Designing a nanobody against a Deinococcus RusA endonuclease

The target is a RusA family crossover junction endodeoxyribonuclease from Deinococcus, possibly a single domain of the full protein. The site considered here comprises two helical stretches, a short segment of strand and the neighbouring loops, and the binder is a nanobody of 115 residues. All structures and outcomes described below are model predictions, not experimental results.

Target sequence: MQTNDVIFEMVLPRRPVSYNARGRPGYRRWKDYIINHAKILWRESILEGSDYYFQIIYICHENPVDVDNIIKGVQDALVGVLYADDVNISDISAHRRFTSEKIIIEELPDKLRNELDNRQQMADTVYFRLCKSRGIGSFT

Starting nanobody: QVQLVESGGGLVQAGGSLRLSCAASGFTGPVNVFYWYRQAPGKEREWVAAINVAGDYTEYADSVKGRFTISRDNAKNTVYLQMNSLKPEDTAVYYCYVYEKLVYWGQGTQVTVSA

This is the structural model for those sequences.
């Protein structure tokens, strides 16, 4: 996937909570964590457009949350902060890698690479970014 | 070289107060966003508070609202955490975290709250 314009990105140096835990206090605290971090960084009006690309990268030490179970919680937390409705996200990619894997650091977003370079790498990390979608051929 | 140096930790009785500081050096201007995180033994690091560059917008974790106050001095490029009504559950290493073009962690300062 080729992205030229990142609208918004965040590194969350914290283990995610699965969407399967929704309705429990831990899940609520996870969403509030995302909301609070996003609000301090996003100072613009709510995005009015559509056709956004959402990418999430989950770096896991052990015992991963399934990657598909971390997408919805993050997207939902950004409703009312970045955008009015997550229906405007038309493209999604989600990636989970273990800290024990070989990761080609040149391919990572700068903030995520920098977080992984710190000696506190034992904690799980979630990175996400929102971009404008491109033509469907860029995914094939 | 970017450095973040926390100070002001120590041992205090429950109900007491401490003020933490984190001095940021190696930046060409005021740090964009300062965060405080903390980590208790055997627990994951958790977010405590955040403050924007202007110092006029702050957020707090629910567990510390009303007890902790984050502030900053841009002339010194320093963030503070005023911790009041301390509880044993506040015992942790407290870390400064800077969110700029890159992200940076301090080395931490120990806060111990005795019953």
């Amino acid at each position: 996937m080729q992205t030229n314009d990142v609208i918004f990105e965040m590194v969350l140096p914290r283990r995610p909570v699965s969407y399967n835990a929704r309705g429990r206090p831990g899940y609520r605290r996870w969403k509030d964590y995302i909301i609070n971090h996003a609000k301090i960084l996003w100072r613009e009006s709510i995005l009015e457009g559509s056709d956004y690309y959402f990418q999430i990268i989950y770096i896991c030490h052990e015992n991963p949350v399934d990657v598909d179970n971390i997408i919805k919680g993050v997207q939902d937390a950004l409703v009312g902060v970045l955008y009015a409705d997550d229906v405007n996200i038309s493209d999604i990619s989600a990636h989970r890698r273990f800290t024990s894997e070989k990761i080609i650091i040149e391919e990572l977003p700068d903030k995520l690479r920098n977080e992984l370079d710190n000696r506190q790498q034992m904690a799980d990390t979630v990175y996400f970014r929102l971009c404008k979608s491109r033509g469907i051929g860029s995914f094939t | 070289q970017v450095q973040l140096v926390e100070s002001g930790g120590g041992l205090v009785q429950a109900g007491g107060s401490l003020r933490l500081s984190c001095a940021a050096s190696g930046f060409t201007g005021p740090v964009n966003v300062f965060y405080w995180y903390r980590q208790a033994p055997g627990k994951e690091r958790e977010w405590v508070a955040a403050i924007n560059v202007a110092g006029d917008y702050t957020e707090y974790a629910d567990s510390v609202k009303g007890r902790f106050t984050i502030s900053r001095d841009n002339a010194k490029n320093t963030v503070y955490l005023q911790m009041n009504s301390l509880k044993p559950e506040d015992t942790a290493v407290y870390y400064c975290y800077v969110y700029e073009k890159l992200v940076y962690w301090g080395q931490g300062t120990q806060v111990t709250v005795s019953a």

Each candidate carries one mutation and is compared with the baseline, the best design up to that point.

Provided Y35N is present in CDR1, the binder's hold on the target is predicted to loosen. The tyrosine rests against target H37 and I40, whereas asparagine only hydrogen bonds to H37. Binder W47 also gains a bond to that histidine, but the polar contacts apparently do not repay the lost packing.

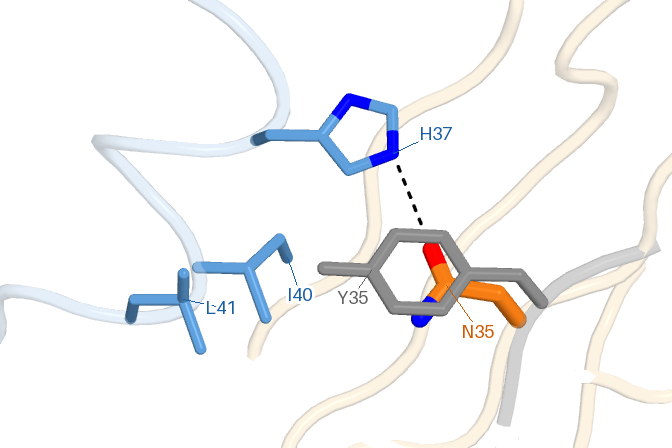
Y35N beside target H37, I40 and L41, with the old side chain gray, the new one orange and target residues blue. Each close-up shows one of several predicted models, with close polar atoms joined by dashes; the description keeps to bonds found in a majority of the models.

If the binder undergoes L102Y in CDR3, the modelled complex forms less readily. Both side chains lie against target D110 and N114, so the larger ring finds no new partner. The contacts do not explain the decline.

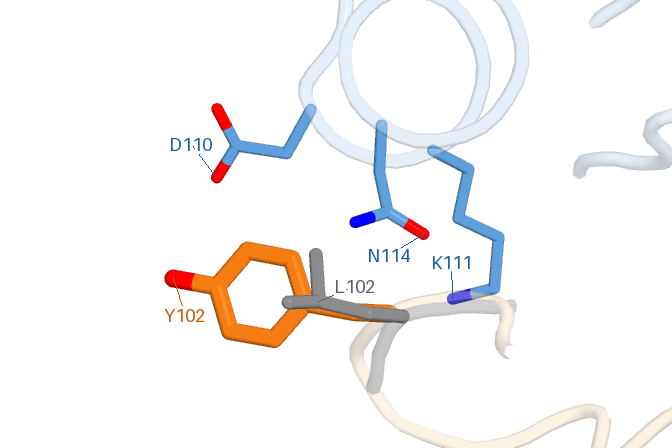
L102Y beside target D110, K111 and N114.

Should Y35F be made, recognition of the target is predicted to improve. Without its hydroxyl, the ring keeps target H37 and I40 and also meets L41. A wholly nonpolar ring probably suits the aliphatic side chains of this helix better, since burying a hydroxyl is costly unless it finds a partner. Y35F enters the baseline.

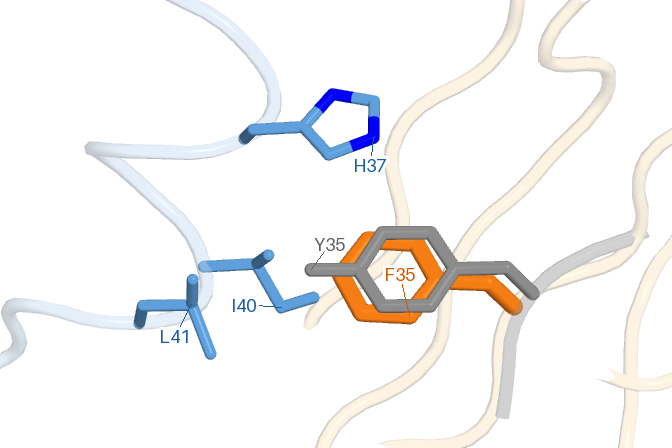
Y35F beside target H37, I40 and L41.

The computed outcome of Y97M in CDR3 is a less stable complex. The tyrosine only grazes target V11, P13 and E115, but methionine makes no lasting contact, and binder V103 loses its packing against target N114 and E115. The ring may therefore help to position the rest of the loop.

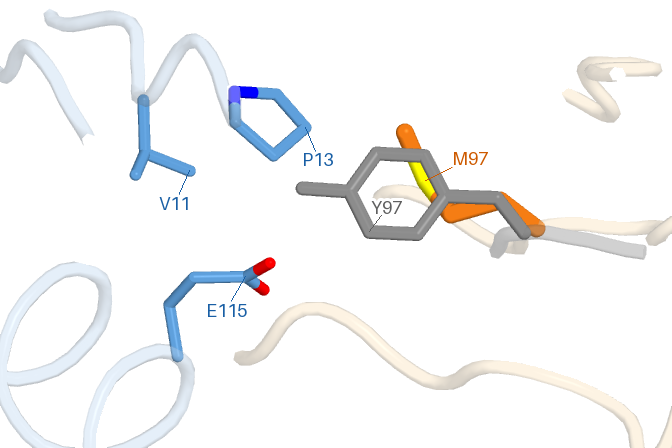
Y97M beside target V11, P13 and E115.

A50R in CDR2 is a large predicted loss for binding. Alanine sits against target I40, while the arginine variant cannot be placed reliably on the target, so its contacts are unknown. A plausible reading is that a long, charged side chain does not fit a space suited to a methyl group.

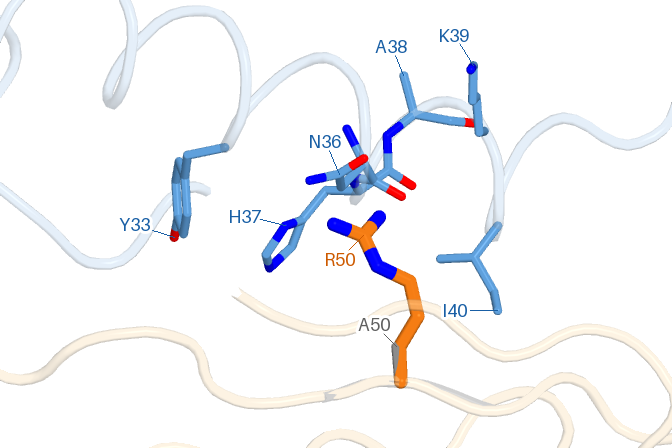
A50R laid onto the earlier design's pose, with target Y33 and N36 to I40.

With Y99K present in CDR3, the binder's hold is expected to loosen sharply. Tyrosine hydrogen bonds to the backbone of target E9 and lies against L41 and K111. Lysine bonds to the backbone of target V11 instead and gives up that packing, although binder Y97 gains a bond to target E115. Both the lost packing and a positive charge near target K111 may contribute.

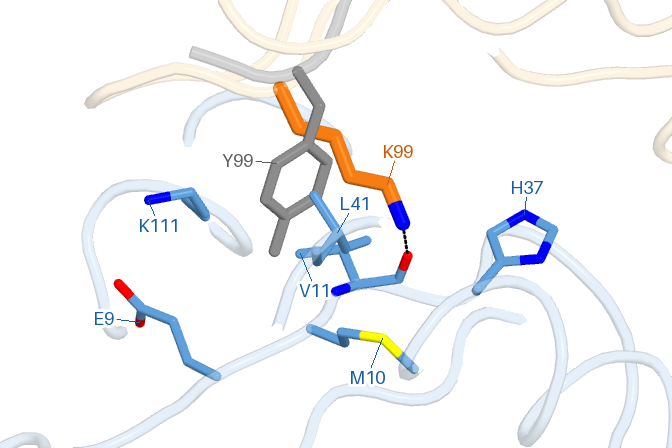
Y99K beside target E9, V11, L41 and K111.

If the binder undergoes Y57W in CDR2, the complex is predicted to form less readily. Tyrosine spans target K39, I40 and R43, whereas tryptophan retains only I40. The bulky, rigid indole may be hard to accommodate along this surface.

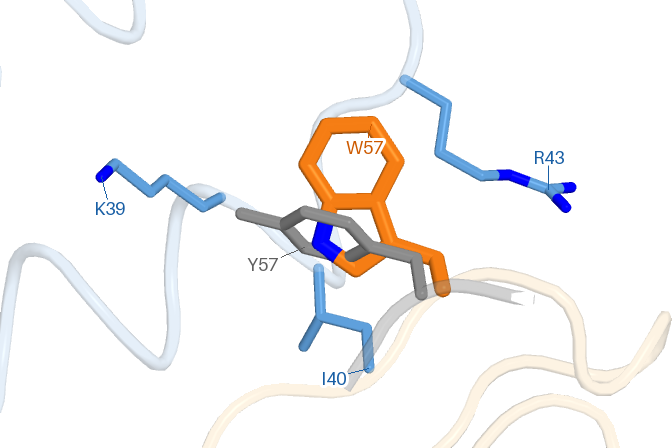
Y57W beside target K39, I40 and R43.

Should Y57K be made instead, modelled recognition continues essentially unaltered. Lysine keeps target K39 and I40, loses R43 and adds a hydrogen bond to the K39 backbone. Elsewhere, binder E44 loses its bond to the backbone of target R15, and binder V103 its packing against target N114. Gains and losses may cancel, and the baseline keeps Y57.

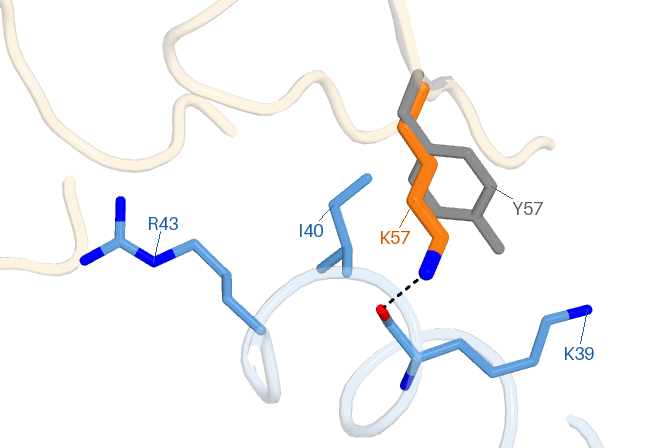
Y57K beside target K39, I40 and R43.

The predicted effect of Y99Q is to stabilize the complex. Where tyrosine bonds to the backbone of target E9 and contacts L41 and K111, glutamine bonds to the V11 backbone and fits against M10, V11 and K111. A close approach between the negative charges of binder D62 and target D32 disappears, as does the backbone bond from binder K101 to target K111. Since lysine also bonds to target V11 yet fares badly, the benefit probably lies in glutamine's neutrality and its fit along the strand. Y99Q joins Y35F in the baseline.

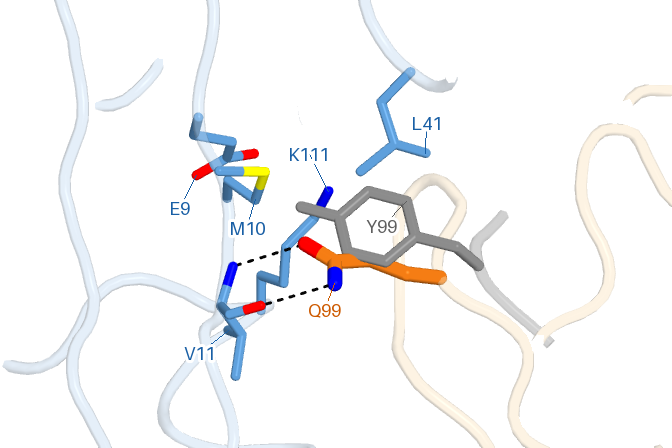
Y99Q beside target E9, M10, V11, L41 and K111.

V103S in CDR3 is roughly binding-neutral in the model. Valine contacts target V11, K111, N114 and E115, and its backbone bonds to N114 and N118. Serine keeps only the backbone bond to target N114 but adds side-chain hydrogen bonds to N114 and E115. Polar contacts seem able to replace packing here, and V103 is retained.

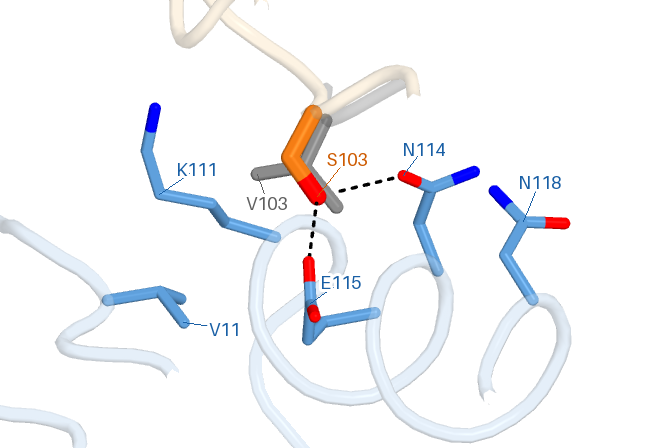
V103S beside target V11, K111, N114, E115 and N118.

Provided Y57E is present, the predicted hold stays about the same. In this baseline the tyrosine leans only on target I40, and glutamate merely brushes K39 and I40. Binder E59 gains a salt bridge to target K39, while binder Y37 loses its packing against target Y33, perhaps an even exchange. The mutation is not carried forward.

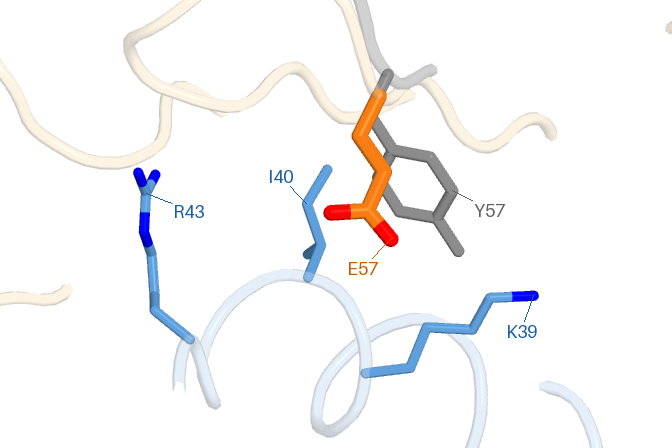
Y57E beside target K39, I40 and R43.

If the binder undergoes G55Y in CDR2, the complex is expected to form more readily. Glycine has no persistent contact, whereas tyrosine lies against target R43, and aromatic rings generally pair well with arginine. Nearby, binder N52 trades packing against target I40 for a bond to its backbone, binder Y57 reaches target R43, and binder E59 meets target I40. Binder V103 loses its backbone bond to target N118. The gain may reflect both the new ring and a resettling of CDR2, and G55Y enters the baseline.

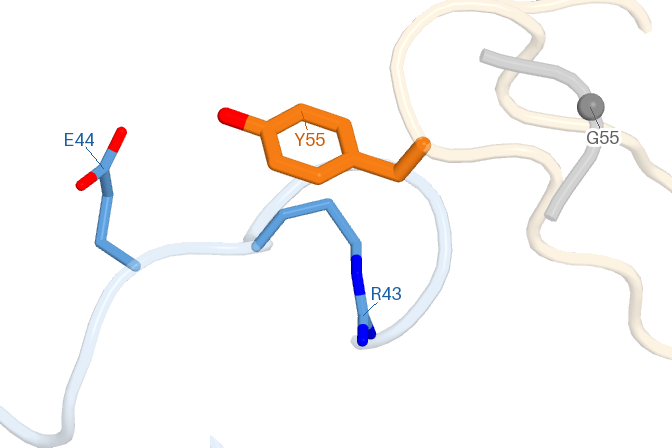
G55Y beside target R43 and E44, with the old binder laid onto the new pose.

Should K101V be made in CDR3, predicted recognition is largely unaffected. Either residue only skims target K111, which may be why removing a positive charge brings no benefit. The baseline keeps K101.

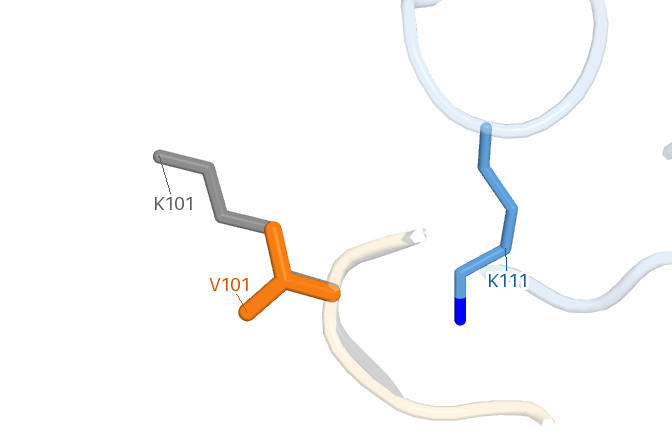
K101V beside target K111.

The computed outcome of Y57M is an essentially unchanged complex. Methionine covers target K39, I40 and R43 as tyrosine does, suggesting that a ring is unnecessary. Binder N52 replaces binder E59 in packing against target I40, and binder G106 loses its backbone bond to target Q120. The baseline stands.

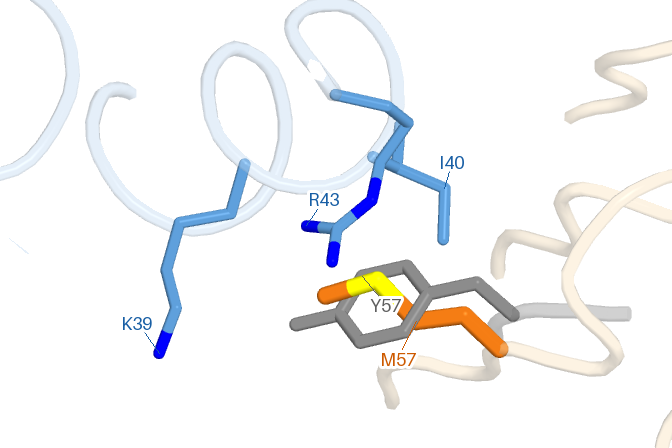
Y57M beside target K39, I40 and R43.

Y57L is predicted to be about neutral for binding. Leucine keeps target I40 and R43 but not K39. The shifts at binder N52, E59 and G106 recur, and binder V103 regains its backbone bond to target N118. The exact contacts of position 57 appear to matter little, and tyrosine stays.

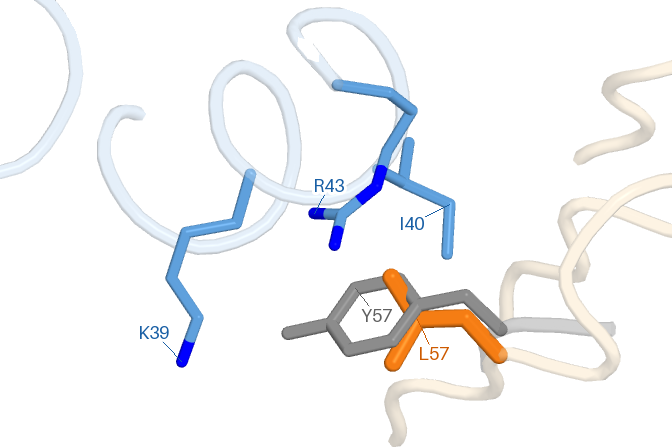
Y57L beside target K39, I40 and R43.

With Y55W present, the modelled hold remains much as it is. Tryptophan lies against target R43 just as tyrosine does, so either ring seems to serve. Binder Q99 gains a hydrogen bond to target K111, while binder F35 loses contact with target L41. Y55 is retained.

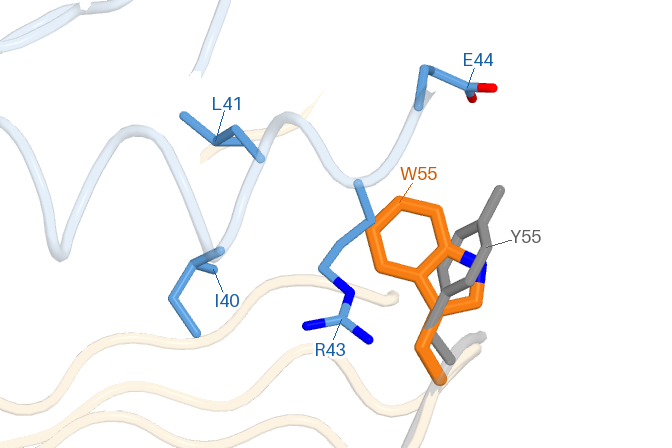
Y55W beside target I40, L41, R43 and E44.

If the binder undergoes I51L in CDR2, the complex is predicted to form about as readily. Both isomers scarcely reach target I40, consistent with a peripheral role. Binder F35 loses its contact with target L41, and binder G106 its bond to target Q120, at no evident cost. The baseline keeps I51.

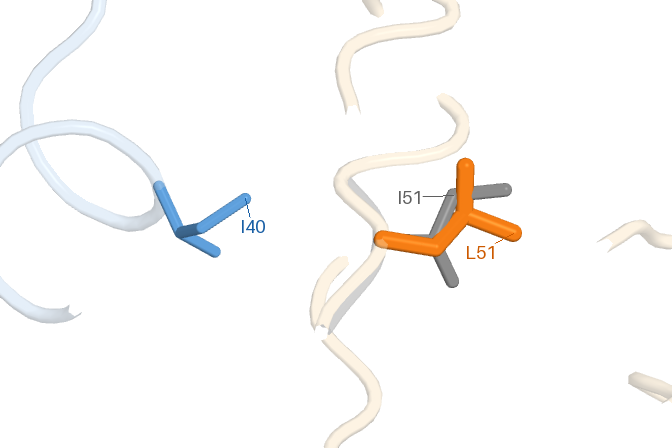
I51L beside target I40.

Should F35N be made, recognition is predicted to deteriorate greatly. Phenylalanine presses against target H37, I40 and L41, whereas asparagine makes only glancing contact with H37. Binder Y97, Q99 and G106 also lose interactions with target E115, L41 and Q120 respectively, although binder V103 regains its backbone bond to target N118. Together with Y35N, this suggests that a ring here anchors the surrounding interface, and F35 stays.

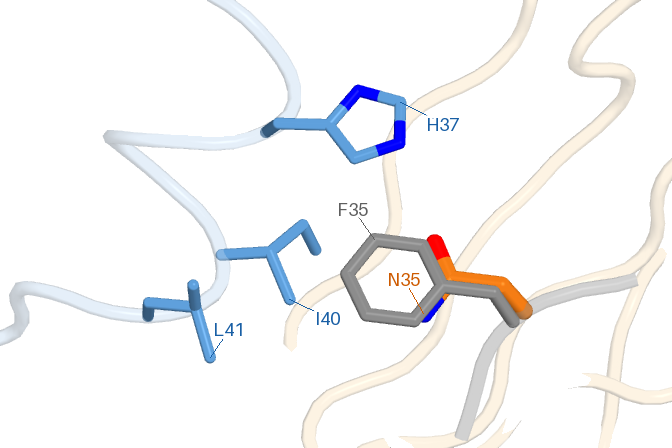
F35N beside target H37, I40 and L41.

The best design overall carries Y35F, G55Y and Y99Q. It is predicted to bind far better than the starting nanobody, and its interface is modelled with confidence.

Final nanobody: QVQLVESGGGLVQAGGSLRLSCAASGFTGPVNVFFWYRQAPGKEREWVAAINVAYDYTEYADSVKGRFTISRDNAKNTVYLQMNSLKPEDTAVYYCYVQEKLVYWGQGTQVTVSA

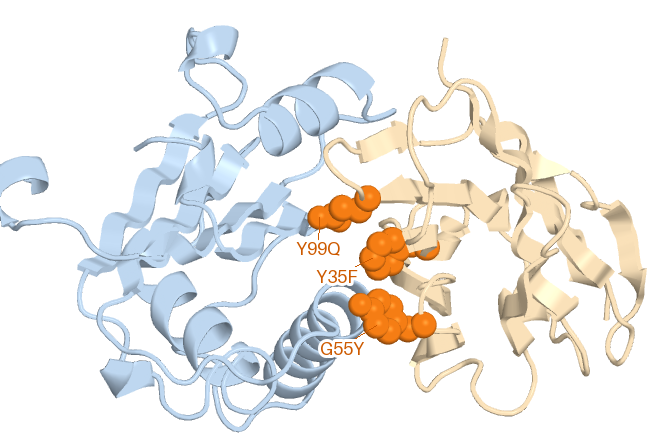
The final complex, with the target pale blue, the binder pale orange and the side chains that differ from the start as orange spheres.

For this target, the predictions favor a nonpolar ring at binder position 35 against target H37, I40 and L41, a neutral amide at 99 that follows the strand at target V11, and an aromatic side chain at 55 against target R43. They also favor keeping binder A50, Y97 and L102, although each is compared with only one alternative. Binder framework residues Y37, W47 and W105 supply further aromatic contacts but are untested. Binder positions 51, 57, 101 and 103 tolerate change without predicted gain, with 57 accepting either charge or an aliphatic chain. The choices most disfavored are asparagine at 35, arginine at 50 and lysine at 99, followed by tryptophan at 57, methionine at 97 and tyrosine at 102.